Student: How does a binder hold a site that combines an exposed hydrophobic patch with acidic loops?

Tutor: It has to cover the greasy part while replacing the water it strips from charges and backbone groups. Here the target is the C-terminal domain of Arabidopsis thaliana probable elongation factor 1-gamma 1, and a 78-residue minibinder meets it with two helices. All structures and changes in binding are predicted, not measured.

Student: The target sequence is: AKNPLDLLPPSPMVLDDWKRLYSNTKSNFREVAIKGFWDMYDPEGYSLWFCDYKYNDENMVSFVTLNKVGGFLQRMDLARKYSFGKMLICGSEGPFKVKGLWLFRGPEIPKFIMDEVYDMELYEWTKVDISDEAQKERVSQMIEDAEPFEGEALLDAKCFK

The starting binder is: SLREEYEENIKGFKQDKEDYEEDLEEFEESLEKAERESKGGEEEERIEYYRAKVRLYKSMIRRHIEIVELLNELIAQL

Backbone model:
């Protein structure tokens, strides 16, 4: 069956071009990859979302927390053509906080993702307001794996592409 | 089985560690180049960026090593 996202009007943002820029930028990351992201981002054809794990107080064990995030990314495989994600696992000792940034094709989180990936309900999803410079800076920091991030060390930084 | 789960976890964390080690090498090369080319602090922001990345990746690599060690200990208790 044809994915409804394949039927959307074309976007000047080409997700694979962004993924290649992200992966191939080896120096001057902020000036090249981050600037490039904002230059190509199309808010009519894509949407950006922060996600925050709802139950961080339960994230006491490092490898359990990392496995939870890894499992989420594995289940997201059905959406690989339509998304890019960053998952930051913050903290030194625990409880660890999981904070994410996701780019999705289309104006909202795709329904099939919400229906089929049960992990989605474990996160609070907030649409990024790109007119807010502080939110844009947060997006930029998450893409580049800034540390400290919001005052905390990063245990791990995972990318879904 | 629990042993199989832990063994699969170890493979995954070792792969992540190896990926981070490759990234670390690139950050270290970029830092060395930036420091070598710096005259009068003109590359200071770039140097600090790469120093931060080197610190981050070294920390994540160490953490993954520690996690693998913990998982091996848990397997030994089975």

Each mutant is compared with the parent, the best binder so far. Take S30A with L56I. Ser30, on helix 1, grazes target Lys26 and Ser27; Leu56, on helix 2, rests against target Asp145, Glu147 and Leu154. Does the pair help or hurt?

Tutor: It hurts predicted binding. Ala30 has no lasting contact, and Ile56 keeps only target Glu147. Branching nearer the backbone may fit this loop less well, though neither mutation is isolated.

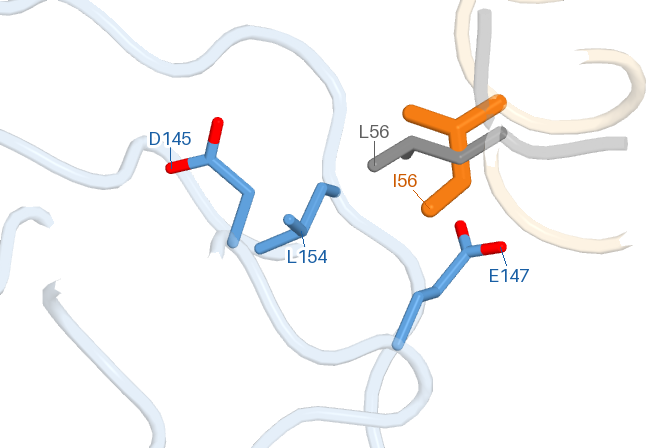
L56I, with the old side chain gray, the new one orange, and target Asp145, Glu147 and Leu154 blue. Throughout, dashed lines are the polar contacts of just the one model drawn; only those that persist from model to model count as bonds in the text.

Student: On helix 2, Tyr49 lies against target Phe29, while Arg63 touches target Leu155 and hydrogen-bonds to the Ser92 backbone. Could Y49R with R63M cost some grip?

Tutor: Yes, the predicted grip loosens greatly, and no reliable arrangement emerges. Losing either aromatic packing or a hydrogen bond could be responsible.

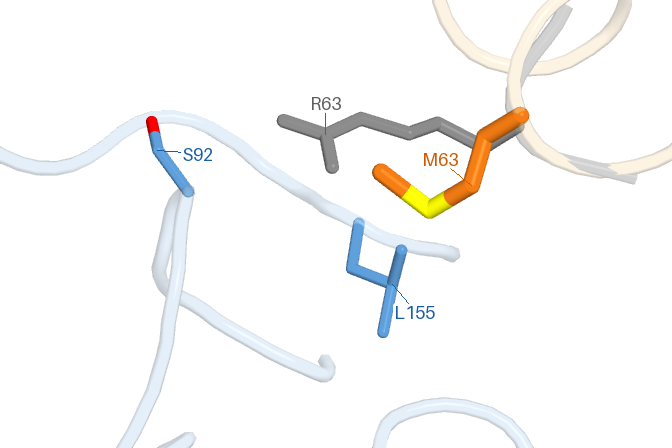
R63M laid onto the parent's pose, beside target Ser92 and Leu155.

Student: Also on helix 2, Lys53 hydrogen-bonds to the backbone of target Glu144 and Asp145, and Met60 touches target Asp156. Does K53F with M60R tighten or loosen the modelled complex?

Tutor: It loosens it sharply. Arg60 forms salt bridges with target Asp145 and Asp156, but Phe53 finds no steady partner and the binder shifts. The new charge pairs apparently cannot make up for what is lost.

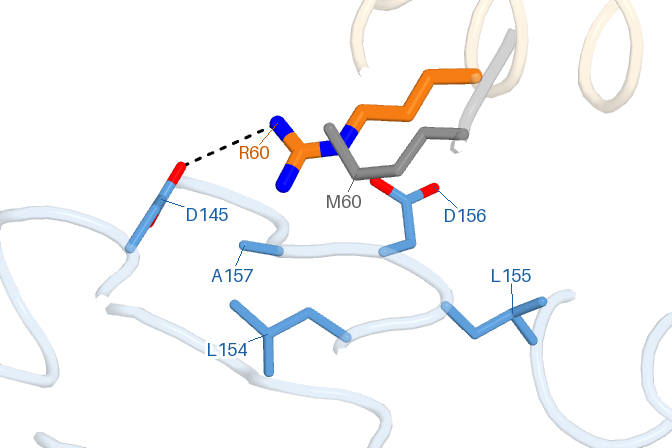
M60R near target Asp145 and Asp156.

Student: His64, on helix 2, sits against target Asp156. Is my colleague right that H64W binds more poorly than the parent?

Tutor: Yes, far more poorly in the prediction, with no trustworthy placement. The indole is probably too bulky for this polar spot.

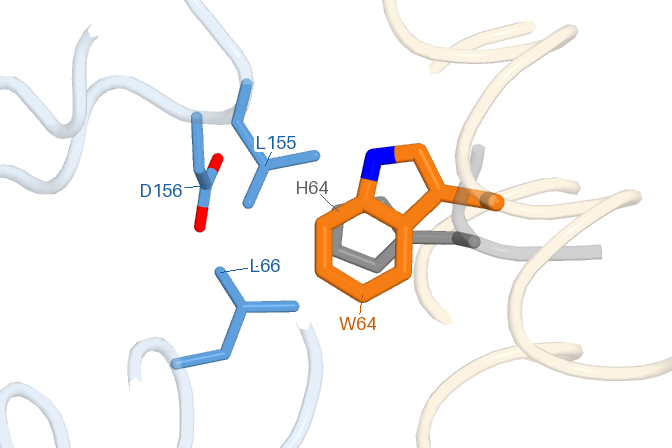
H64W beside target Leu66, Leu155 and Asp156.

Student: Tyr20, on helix 1, hydrogen-bonds to target Asp156 and the Ala157 backbone. Does Y20I help or hurt, together with L56V at the leucine covering target Leu154?

Tutor: It hurts predicted binding badly, leaving the pose uncertain. Isoleucine lacks the hydroxyl and valine has less reach; either could matter.

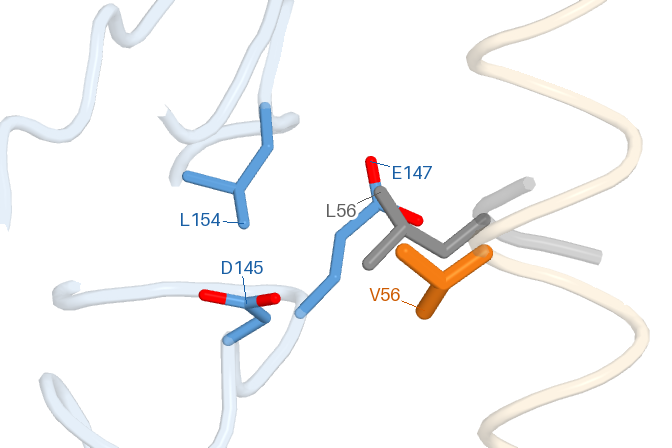
L56V beside target Asp145, Glu147 and Leu154.

Student: Binder Ser30 skims target Lys26 and Ser27, and Leu71, late in helix 2, leans on target Phe63. Could S30Q with L71F weaken the hold?

Tutor: No, the predicted hold tightens, and this becomes the parent. Both positions keep their partners. Elsewhere, binder Tyr57 gains a hydrogen bond to target Asp145, while binder Arg46 loses target Asn28. These mixed changes leave the cause unclear.

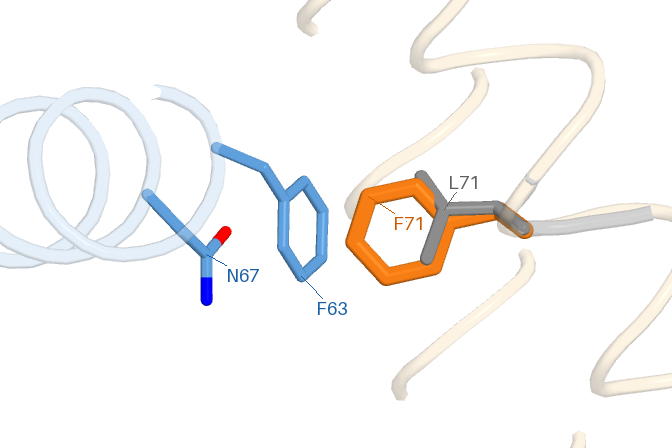
L71F near target Phe63 and Asn67, with the old binder laid onto the new pose.

Student: Binder Gln30 brushes target Lys26 and Ser27, and binder Lys53 still holds the acidic loop's backbone. Does Q30F with K53M tighten or loosen the complex?

Tutor: The modelled complex is much looser, with no dependable pose. Methionine's side chain cannot donate lysine's hydrogen bonds, a plausible cause, although Phe30 may contribute.

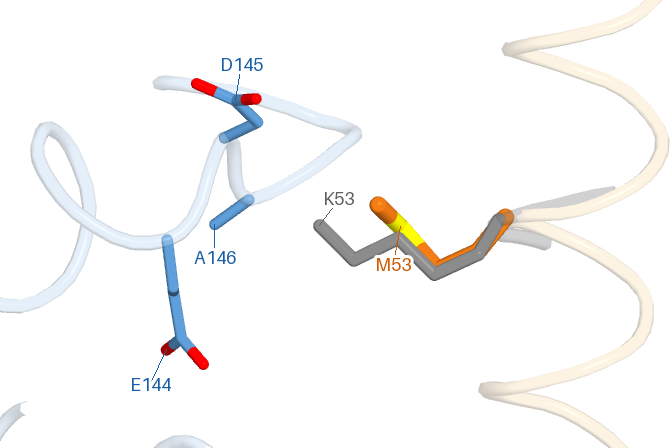
K53M laid onto the parent's pose, beside target Glu144, Asp145 and Ala146.

Student: Asn9, on helix 1, hardly reaches target Asn67 and Gln74; Ile67, on helix 2, meets target Phe63 and Leu66. Is N9R with I67W a weaker binder, as my colleague thinks?

Tutor: Yes, it is predicted to be far weaker. Arg9 hydrogen-bonds to target Asn67 and Trp67 keeps both partners, but binder Phe13 loses target Leu66. Crowding is possible, though the contacts hardly explain so large a drop.

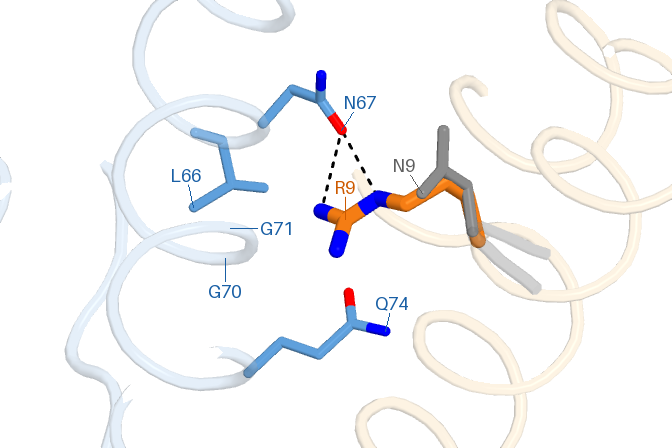
N9R near target Asn67, Gly70 and Gln74.

Student: Binder Met60 now touches target Asp156 and Ala157, and binder Arg63 touches target Leu66 and Leu155. Does M60W with R63V help or hurt?

Tutor: Neither; predicted binding is similar, so the parent stays. Trp60 spreads across the loops and hydrogen-bonds to the backbone of target Leu154 and Leu155, while Val63 loses arginine's backbone bond. Gains and losses may cancel.

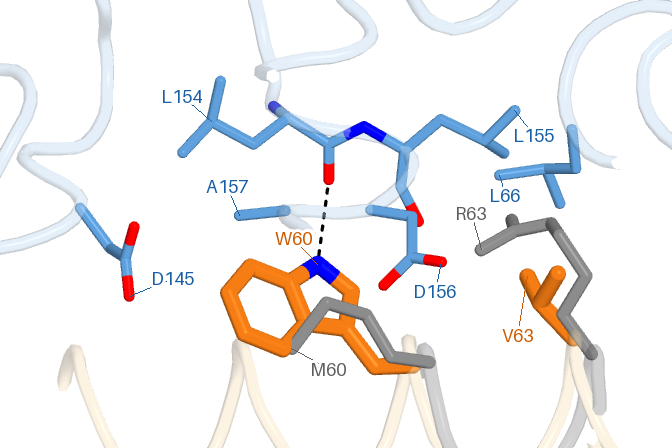
M60W and R63V among target Leu66, Asp145, Leu154, Leu155 and Asp156.

Student: Arg46, early in helix 2, has no stable partner, and binder His64 now hydrogen-bonds to target Lys158. Could R46N with H64K cost some grip?

Tutor: No, the computed grip tightens, and both mutations are carried forward. Asn46 hydrogen-bonds to target Ser27 and Asn28. Lys64 forms a salt bridge with target Asp156, which may outweigh repulsion from nearby target Lys158. Either mutation could supply the gain.

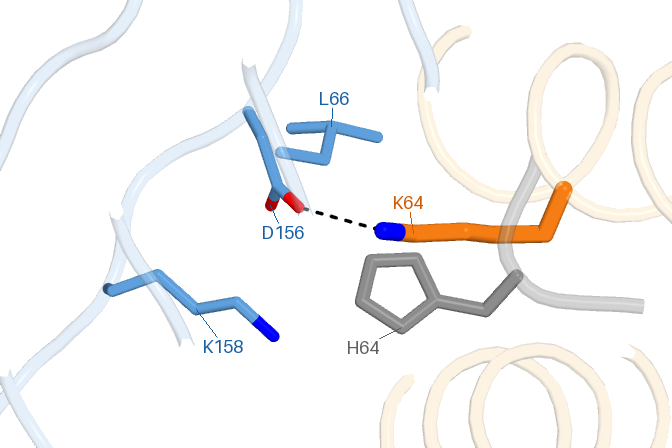
H64K beside target Leu66, Asp156 and Lys158.

Student: On helix 2, Arg55 makes no persistent contact and Met60 lies over target Asp156. Does R55K with M60K tighten or loosen the modelled complex?

Tutor: It loosens it greatly, and the binder cannot be placed reliably. Both mutants with a positive charge at position 60 fare badly, suggesting that it needs uncharged packing, but each carries a second mutation.

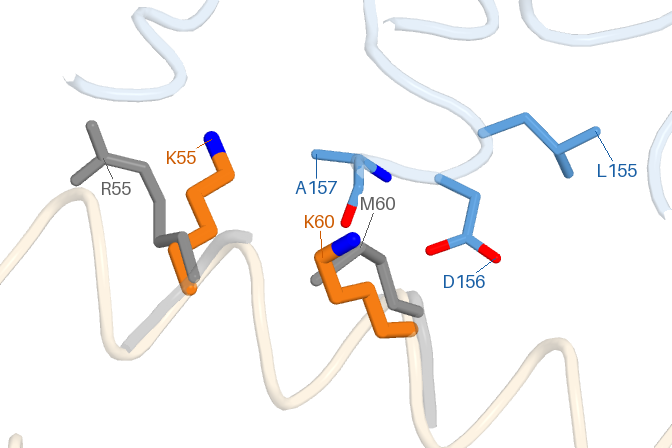
M60K and R55K laid onto the parent's pose, near target Leu155, Asp156 and Ala157.

Student: K53N replaces the lysine bonded to the backbone of target Glu144 and Asp145. Does it bind more poorly, as my colleague suspects?

Tutor: Yes, predicted binding falls steeply, with no convincing pose. Asparagine can donate hydrogen bonds, so this single mutation suggests that lysine's reach or charge matters too.

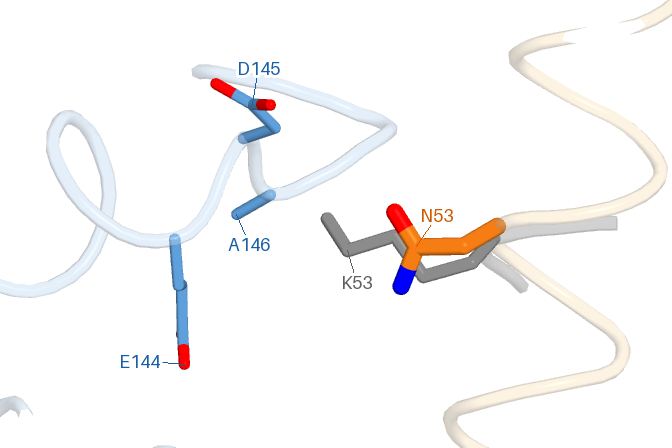
K53N beside target Glu144, Asp145 and Ala146.

Student: On helix 2, Tyr57 now only grazes target Asp145, and Ile67 presses on target Phe63. Does Y57H with I67M help or hurt?

Tutor: It hurts greatly in the prediction. His57 has no steady contact; Met67 adds target Leu66, but binder Phe13 loses target Phe63. Both replacements of Ile67 coincide with lost Phe13 packing, hinting that those binder residues fit together.

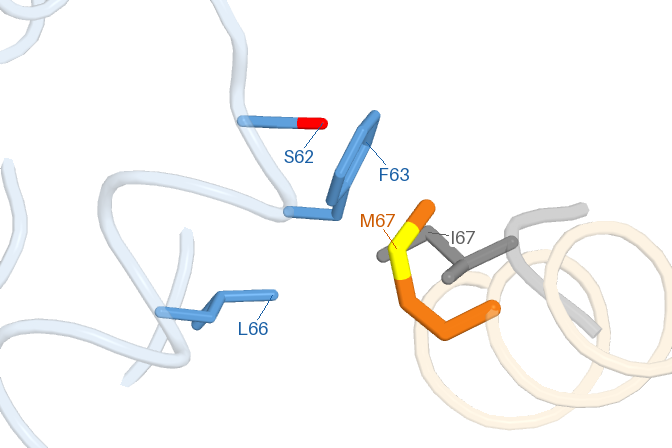
I67M beside target Ser62, Phe63 and Leu66.

Student: Binder Tyr20 holds target Asp156 and Ala157, and binder Phe71 meets target Phe63. Could Y20Q with F71W loosen the grip?

Tutor: Yes, the predicted loss is large. Gln20 keeps a hydrogen bond to target Asp156 but loses the packing and the backbone bond, while Trp71 still meets target Phe63. Tyrosine's ring and reach are probably missed, though tryptophan's bulk may also cost something.

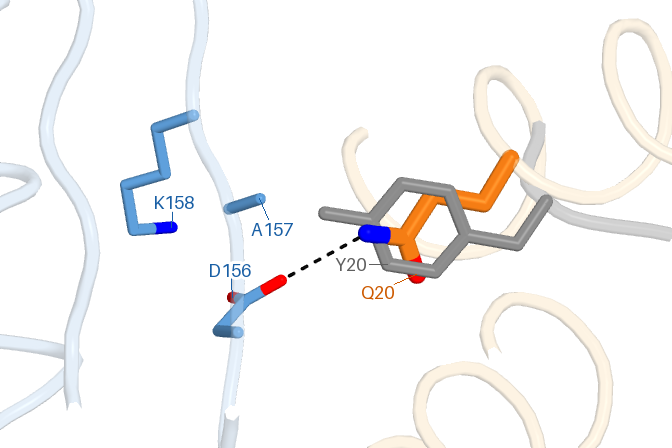
Y20Q beside target Asp156, Ala157 and Lys158.

Student: Phe13, on helix 1, covers target Phe63, Leu66 and Asn67. Does F13Q tighten or loosen the modelled complex?

Tutor: It loosens it severely. Gln13 makes no lasting contact, presumably because a polar amide is a poor cover for this hydrophobic patch.

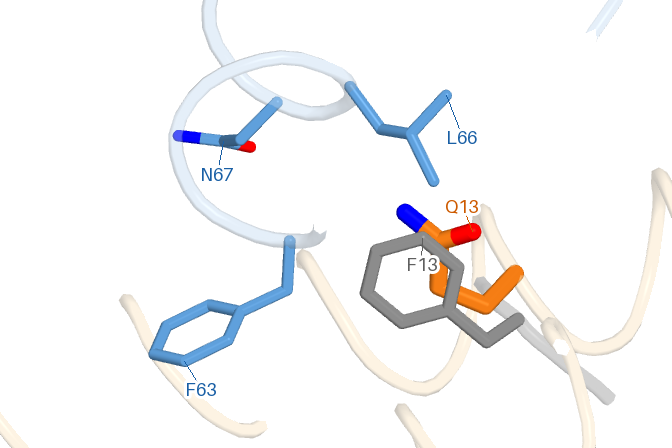
F13Q near target Phe63, Leu66 and Asn67.

Student: F71L restores leucine where phenylalanine touches target Phe63. My colleague expects poorer binding. Is that so?

Tutor: No, it is predicted to bind more strongly and becomes the parent. Leu71 keeps target Phe63, and binder Leu74 regains it, perhaps because it has more room. The earlier paired gain may therefore come from S30Q, although the background has changed.

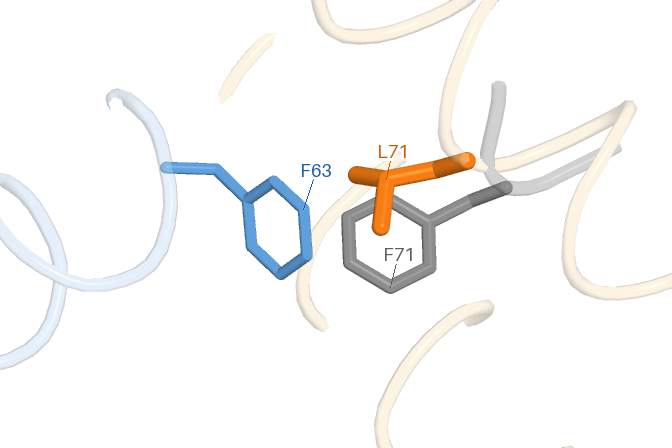
F71L beside target Phe63.

Student: Binder Asn46 hydrogen-bonds to target Asn28. Does N46R help or hurt?

Tutor: Neither, by prediction, so Asn46 stays. Arg46 only brushes target Ser27 and Asn28. The hydrogen bond seems dispensable, pointing to H64K as the useful half of that earlier pair.

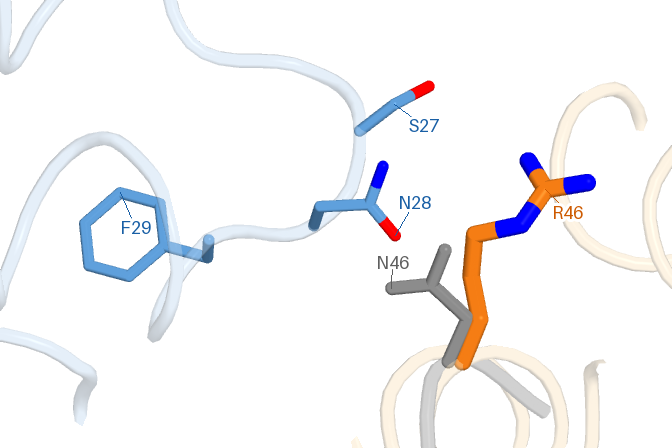
N46R near target Ser27, Asn28 and Phe29.

Student: Binder Gln30 now hydrogen-bonds to target Ser27. Could Q30L cost some grip?

Tutor: No, the predicted grip is about the same, and the parent stays. Leu30 loses that bond, but binder Asp23 and Glu26 gain salt bridges with target Lys26, possibly compensating.

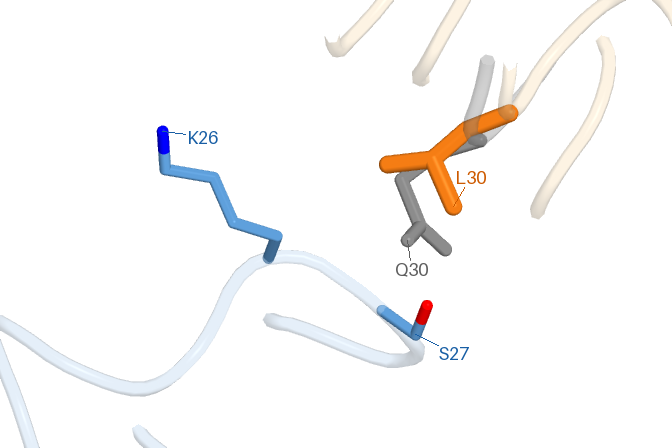
Q30L beside target Lys26 and Ser27.

Student: Which design is best overall?

Tutor: The one carrying S30Q, R46N and H64K, which is predicted to bind far better than the start, with a confidently modelled interface: SLREEYEENIKGFKQDKEDYEEDLEEFEEQLEKAERESKGGEEEENIEYYRAKVRLYKSMIRRKIEIVELLNELIAQL

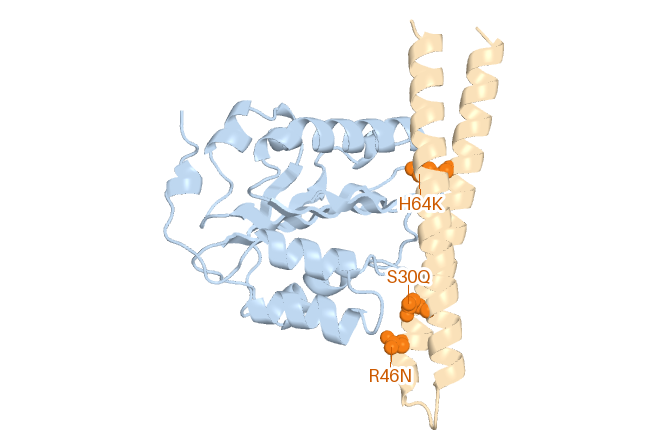
The final complex, with the target pale blue, the binder pale orange, and side chains that differ from the start as orange spheres.

Student: So what does this target want from a binder?

Tutor: The predictions favor hydrophobic cover around target Phe63 and Leu66, supplied by binder Phe13, Ile67, Leu70, Leu71 and Leu74. At the acidic loops, they favor long donors: binder Lys53 reaching the backbone of target Glu144 and Asp145, and binder Tyr20 and Lys64 meeting target Asp156. Uncharged packing from binder Tyr49, Leu56 and Met60 looks worth keeping, though that evidence, like that for Tyr20 and Ile67, comes from paired mutations. Binder positions 30 and 46 allow some variation.

They argue against a polar amide at binder position 13, replacing Lys53, tryptophan at 64 and aromatic bulk at 71. Nor do they favor adding positive charge just because the target is acidic: it appears useful at 64, but accompanies large losses at 60.